Interviewer: The target is an enzyme of heme biosynthesis from Planctomycetaceae.

Target sequence: MSRLEKLKQMLQETPQDSFLRYALALELVKAGETTSGLEALDSLIADDPDYVAAYFQKAQVLAEDEQTVLAREACQAGIVAAKRVGDAHAAGEMTAFLETLED

Starting binder: SKKKEFYKKTKELIKGNEGLEVEVVPNEKATALELLEIVKRIYNAATFNPGLDLEEILNTLVDSLLDVLEEENQ

Modelled complex:
Amino acid sequence: MSRLEKLKQMLQETPQDSFLRYALALELVKAGETTSGLEALDSLIADDPDYVAAYFQKAQVLAEDEQTVLAREACQAGIVAAKRVGDAHAAGEMTAFLETLED
Amino acid sequence: SKKKEFYKKTKELIKGNEGLEVEVVPNEKATALELLEIVKRIYNAATFNPGLDLEEILNTLVDSLLDVLEEENQ
Repeated sequence: MSRLEKLKQMLQETPQDSFLRYALALELVKAGETTSGLEALDSLIADDPDYVAAYFQKAQVLAEDEQTVLAREACQAGIVAAKRVGDAHAAGEMTAFLETLED
Repeated sequence: SKKKEFYKKTKELIKGNEGLEVEVVPNEKATALELLEIVKRIYNAATFNPGLDLEEILNTLVDSLLDVLEEENQ
């Protein structure tokens, strides 16, 4: 059974677990299913808008896919989310990443 | 057992990564879902820490957790 199938099996027991949904999205991207992985990250953000790591990962995936405008937008949304939950460290890390992206 | 391997790997990660302040008390009767909560605590402690290899930590813990799930389903 593949890692992807095992993650889906765990999700059957706790379908809304944000960490497992996050891990599944990353596994999809790793498998080359970047569009499906980004859709999974978007769905996760819609259901758990305070899951800061999802915004950062979305920004990184988009940047690696050369979608720099969308990467900046995801990163900026992540900074807002990090400030909303009071995570100044996450906001700082994403701000540093944002500065590496081309205008 | 795969559970014993999971606890061994979590202990090694915590010991080898200064700054991970996660207490793990082994429980051989814990379900895979209960072990998932341990993974979340370690991941949260490591998240956005630039001195840690978060991808390696996540892959190691998730792989070990999935091995426990596979063992439980046999």

All structures and changes in binding here are predictions, not measurements.

What happens when binder Lys40 goes to Met?

Designer: The design is predicted to bind worse. Lys40, on helix 2, forms a salt bridge with target Asp17 and rests against Phe19. Methionine keeps a long side chain but lacks the charge, which probably matters, although the modelled complex is too uncertain to show its contacts.

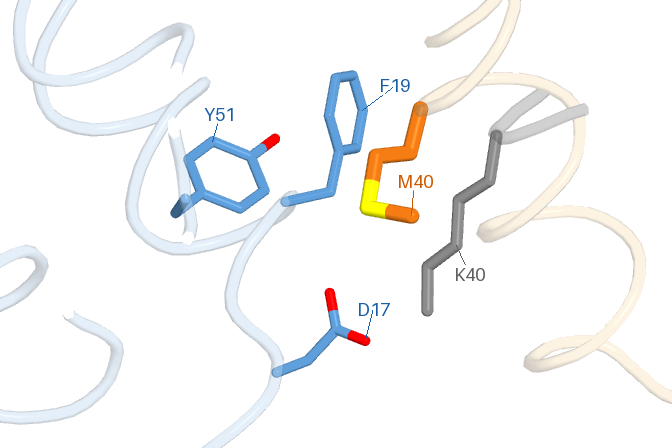
Binder Lys40 to Met near target Asp17, Phe19 and Tyr51, with the old side chain gray, the new one orange and target residues blue. The close-ups each come from a single predicted structure, whose polar contacts are dashed; a bond that most other predictions lack is treated as absent in the text.

Interviewer: What about Lys40 to Phe with Asp63 to Gln?

Designer: Predicted binding is far weaker. The pair removes the binder's partners for two salt bridges, to target Asp17 and Arg3. That is a plausible cause, but there is no reliable placement of the binder, and the two effects can't be separated.

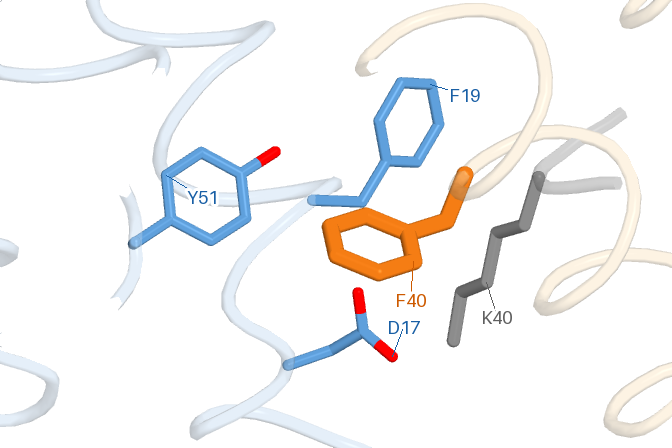
Binder Lys40 to Phe beside target Asp17, Phe19 and Tyr51.

Interviewer: And Leu58 to Trp with Val62 to Lys?

Designer: This design is predicted to bind far worse. Both original residues sit on helix 3 against target Phe19. Extra bulk and a charge may disrupt that hydrophobic packing, though the new arrangement can't be modelled with confidence.

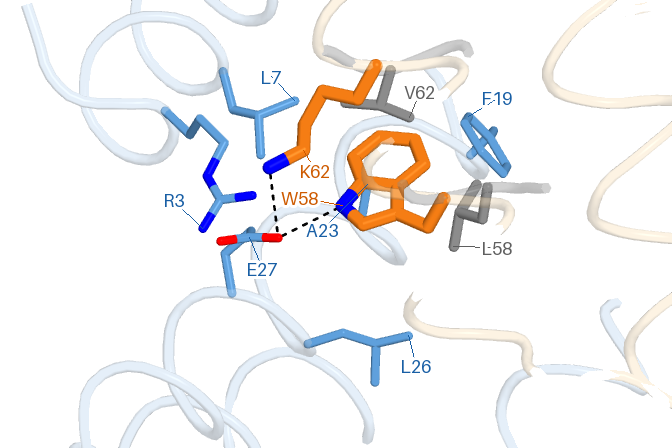
Binder Leu58 to Trp and Val62 to Lys, with target residues including Arg3, Phe19 and Ala23.

Interviewer: How does Val39 to Ala fare?

Designer: It is predicted to bind far better, and it becomes the parent sequence. Valine and alanine both touch target Phe19 from helix 2, so the contacts alone don't explain the gain. Perhaps the smaller side chain lets the ring settle more comfortably against the binder.

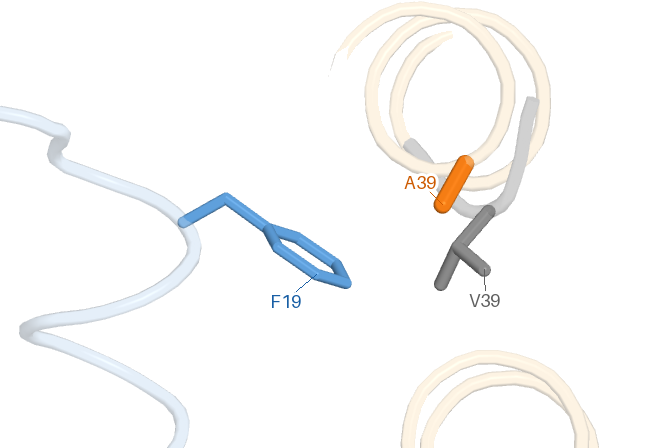
Binder Val39 to Ala next to target Phe19.

Interviewer: On that parent, what does Tyr43 to Trp do?

Designer: Predicted binding is stronger, so Trp43 joins Ala39 in the parent sequence. The tyrosine, on helix 2, lies against target Phe19 and Tyr22. Tryptophan keeps the Phe19 contact and donates a hydrogen bond to target Tyr51. Its ring may suit this aromatic patch better, and the hydrogen bond need not be the reason.

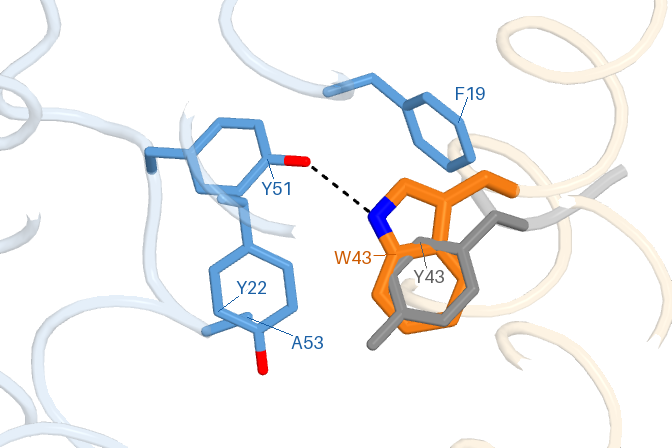
Binder Tyr43 to Trp among target Phe19, Tyr22, Tyr51 and Ala53.

Interviewer: What about Leu33 to Gln with Glu70 to Tyr?

Designer: The pair is predicted to bind far worse than the parent. Leu33 touches target Glu13, whereas glutamine finds no lasting partner. Glu70 has a salt bridge to target Lys6, whereas tyrosine only grazes Gln9. The binder also shifts, and either substitution could be responsible.

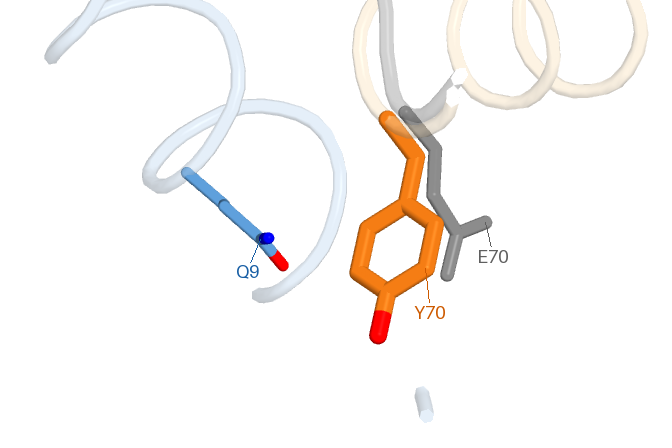
Binder Glu70 to Tyr near target Gln9, with the old binder overlaid on the new pose.

Interviewer: And Lys40 to Glu with Leu65 to Phe?

Designer: Predicted binding is much weaker. Glu40 still reaches target Phe19, but an acid cannot replace lysine's salt bridge to Asp17. On helix 3, Phe65 loses the steady contact leucine has with target Met10. Both losses may contribute.

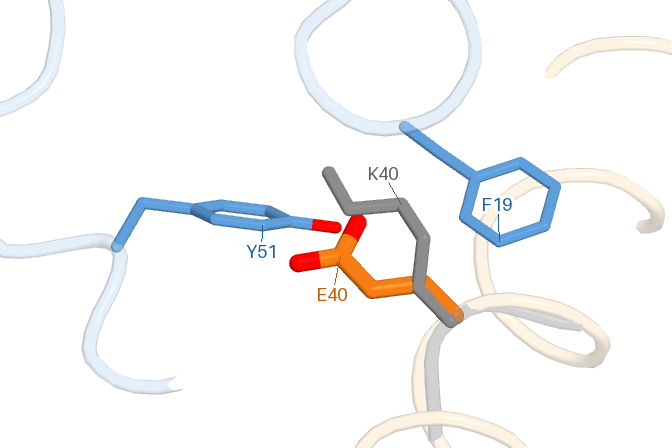
Binder Lys40 to Glu near target Phe19 and Tyr51, with the old binder overlaid on the new pose.

Interviewer: What does Leu33 to Lys do by itself?

Designer: That design is predicted to bind far worse. The contact from this helix 2 position moves from target Glu13 to Thr14, and no salt bridge forms. The move hardly explains so large a drop, but the site may need a hydrophobic side chain despite the nearby acid.

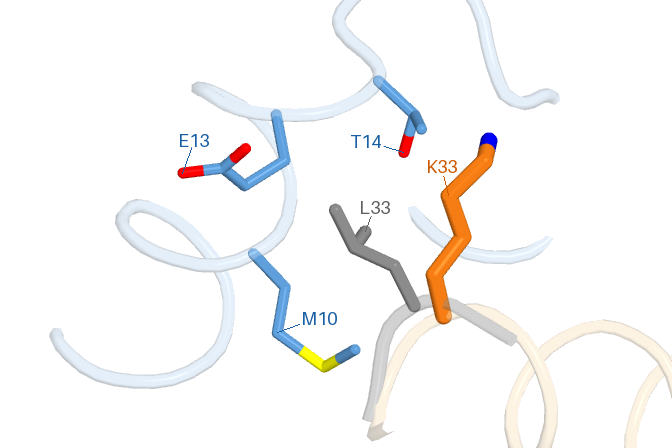
Binder Leu33 to Lys beside target Met10, Glu13 and Thr14.

Interviewer: How about Leu66 to Asp?

Designer: Predicted binding is weaker. Leu66, on helix 3, nestles against target Arg3, Lys6 and Leu7. Aspartate touches Lys6 and Met10 and forms a salt bridge with Lys6, while the binder shifts. The new charge pair apparently fails to repay the lost hydrophobic packing.

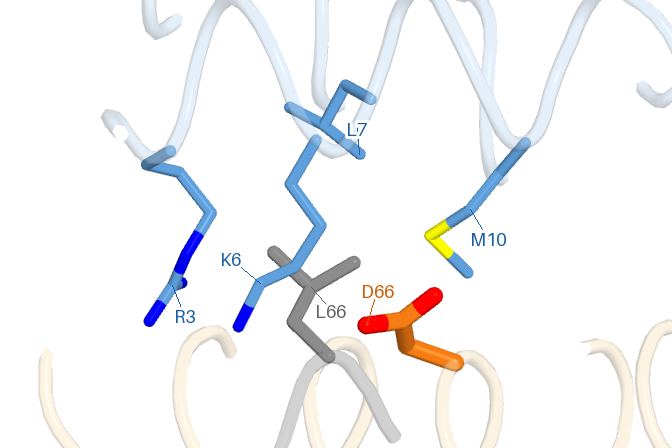
Binder Leu66 to Asp among target Arg3, Lys6, Leu7 and Met10.

Interviewer: What comes of Phe48 to Lys with Leu69 to Phe?

Designer: This design is predicted to bind better, and both substitutions enter the parent sequence. Phe48 rests on target Asp87, while lysine only brushes Asp87 and His89. Phe69 keeps leucine's contacts with target Gln9 and Met10 and trades Lys6 for Glu13. The ring may cover that target helix well, but neither substitution can take the credit alone.

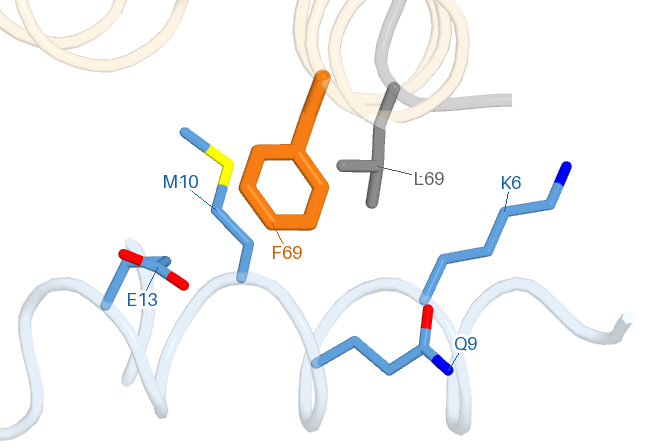
Binder Leu69 to Phe along target Lys6, Gln9, Met10 and Glu13.

Interviewer: And then Phe69 to Met?

Designer: Predicted binding is about the same, so Phe69 stays. Methionine also covers target Gln9 and Met10, reaching Lys6 instead of Glu13. An aromatic ring therefore seems optional here.

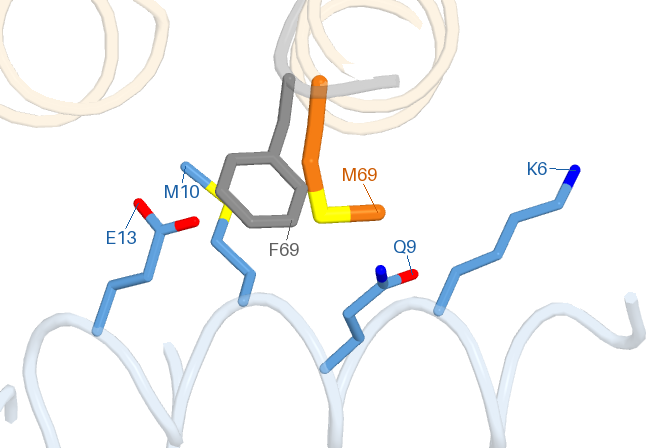
Binder Phe69 to Met along target Lys6, Gln9, Met10 and Glu13.

Interviewer: What about Leu65 to Phe on its own?

Designer: It is predicted to bind far worse. Leucine touches target Met10, and phenylalanine adds Phe19 and Leu20. More contact need not mean a better fit, and the rigid ring may be too bulky for this spot. It could also account for some of the loss seen alongside Lys40 to Glu.

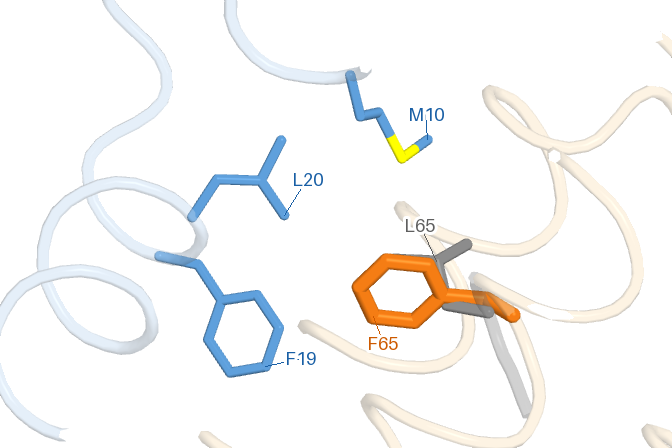
Binder Leu65 to Phe near target Met10, Phe19 and Leu20.

Interviewer: How does Trp43 to Leu compare?

Designer: Predicted binding is weaker. In the current parent, Trp43 lies against target Phe19 and Tyr22, while leucine reaches only Phe19. A smaller aliphatic side chain probably covers too little of this aromatic surface.

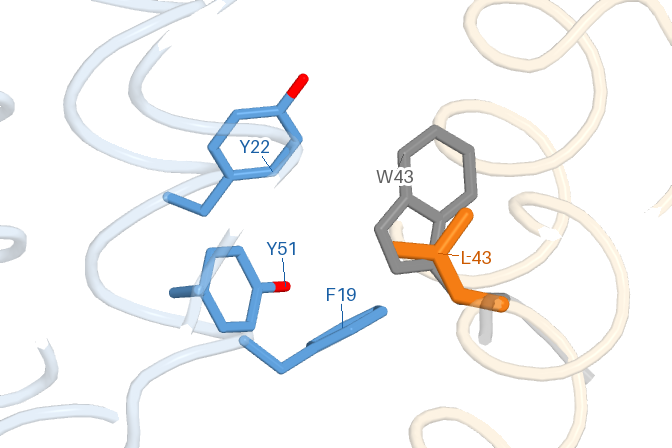
Binder Trp43 to Leu beside target Phe19, Tyr22 and Tyr51.

Interviewer: And Lys48 to His with Asn49 to Ser?

Designer: There is little change in predicted binding, and neither is kept. Histidine turns lysine's glancing contact with target Asp87 into packing and a hydrogen bond. In the adjoining binder loop, serine skims target His89 just as asparagine does. This edge of the interface seems to contribute little.

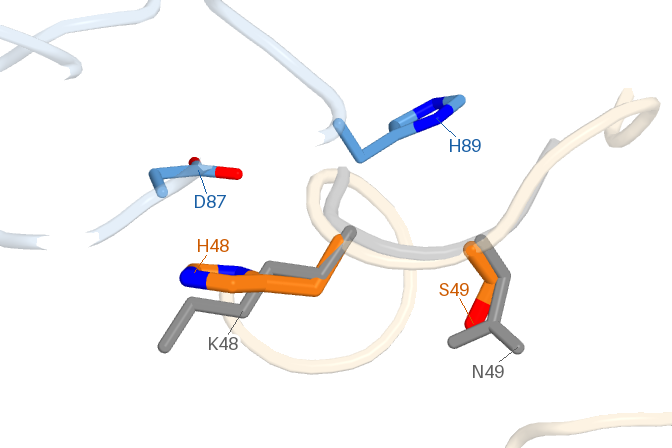
Binder Lys48 to His and Asn49 to Ser near target Asp87 and His89.

Interviewer: What does Trp43 to Phe give?

Designer: The design is predicted to bind about as well, and Trp43 remains. Phenylalanine preserves the contacts with target Phe19 and Tyr22. That suggests aromatic packing matters more than a side-chain hydrogen bond, though the contacts don't explain why tyrosine does less well than tryptophan.

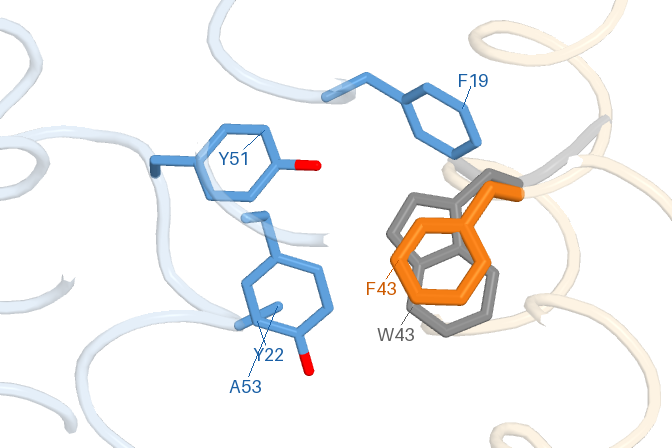
Binder Trp43 to Phe among target Phe19, Tyr22, Tyr51 and Ala53.

Interviewer: What about Lys48 to Glu?

Designer: Predicted binding is essentially unchanged, so the parent stands. Lysine makes only faint contact with target Asp87 and His89, and glutamate puts a like charge near Asp87 at no evident cost. Exposure to water may soften the repulsion.

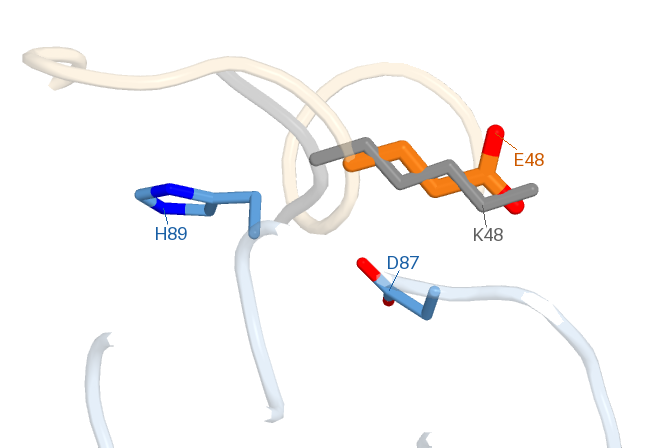
Binder Lys48 to Glu near target Asp87 and His89.

Interviewer: And Glu37 to Asn?

Designer: Predicted binding stays level, and the substitution is not carried forward. Glu37, on helix 2, sits near the similarly charged target Asp17, while asparagine makes no consistent contact. Any repulsion it relieves is probably small.

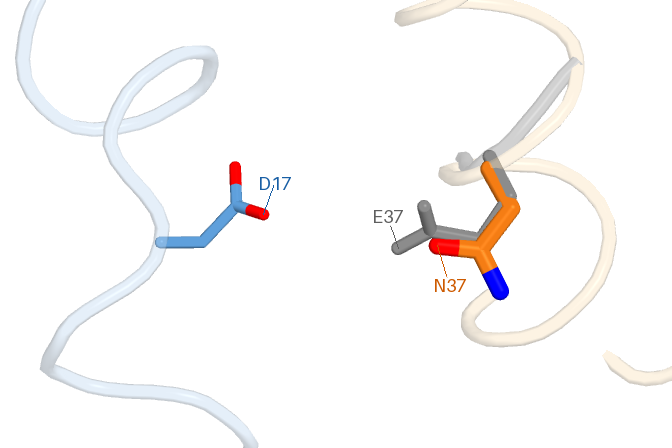
Binder Glu37 to Asn beside target Asp17.

Interviewer: How does Leu33 to Ile fare?

Designer: It is predicted to bind much like the parent, which keeps Leu33. Leucine now touches target Glu13 and Thr14, and isoleucine only Thr14. Lysine also loses Glu13 yet fares far worse, so hydrophobic character seems more important than that contact.

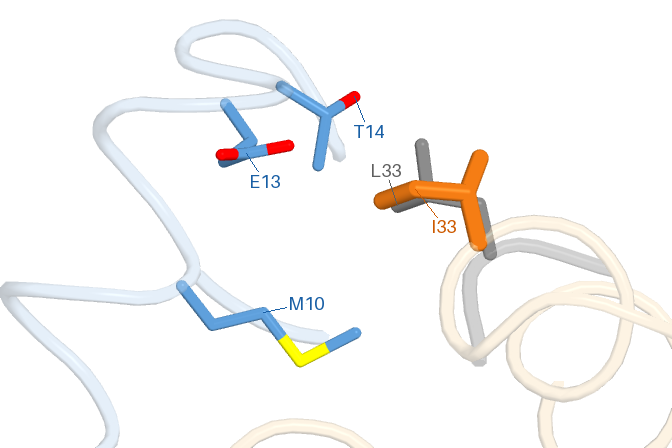
Binder Leu33 to Ile beside target Met10, Glu13 and Thr14.

Interviewer: What about Ala32 to Leu with Val62 to Glu?

Designer: Predicted binding is far weaker. Leu32 presses on target Met10, which alanine scarcely reaches. Val62 lies against target Arg3 and Phe19; glutamate forms a salt bridge with Arg3 and touches Ala23, but leaves Phe19 and approaches the acidic Glu27. A charge may be costly there, though crowding by Leu32 can't be excluded.

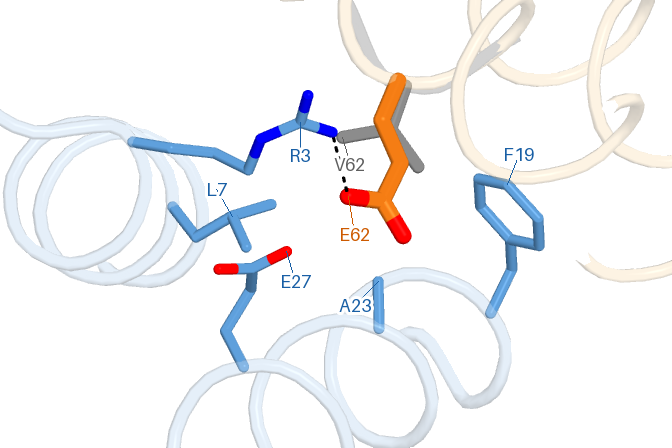
Binder Val62 to Glu among target Arg3, Leu7, Phe19, Ala23 and Glu27.

Interviewer: Which design is best overall?

Designer: The one carrying Val39 to Ala, Tyr43 to Trp, Phe48 to Lys and Leu69 to Phe. It is predicted to bind far better than the start, with a confidently modelled interface.

Its sequence: SKKKEFYKKTKELIKGNEGLEVEVVPNEKATALELLEIAKRIWNAATKNPGLDLEEILNTLVDSLLDVFEEENQ

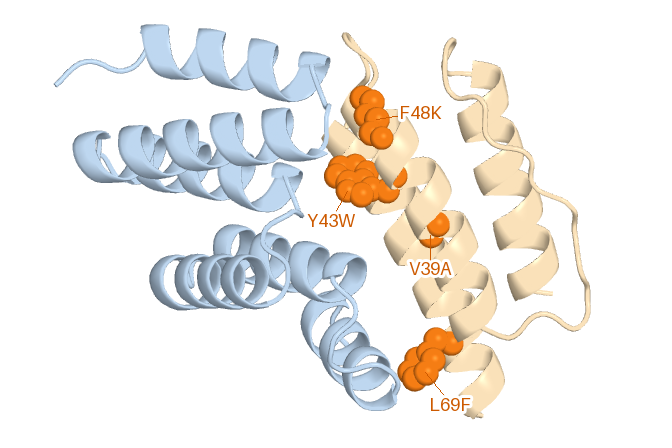
The whole final complex, with the target pale blue, the binder pale orange and side chains that differ from the start as orange spheres.

Interviewer: So what does this target want from a binder?

Designer: The predictions favor a well-fitted hydrophobic surface around target Phe19, built from binder Leu36, Leu58 and Val62, with a small alanine at 39 and tryptophan or phenylalanine at 43. Along the target helix bearing Met10, they favor leucine at binder positions 65 and 66, phenylalanine or methionine at 69, and leucine or isoleucine at 33.

Around that core, the best model keeps salt bridges from binder Lys40, Asp63 and Glu70 to target Asp17, Arg3 and Lys6, respectively. The evidence is clearest for Lys40, since the others change only in pairs. Binder positions 37, 48 and 49 tolerate the polar alternatives tried.

The predictions argue against removing the positive charge at 40, putting phenylalanine at 65, or placing a charge at 33, 66 and probably 62, even where it offers a new salt bridge.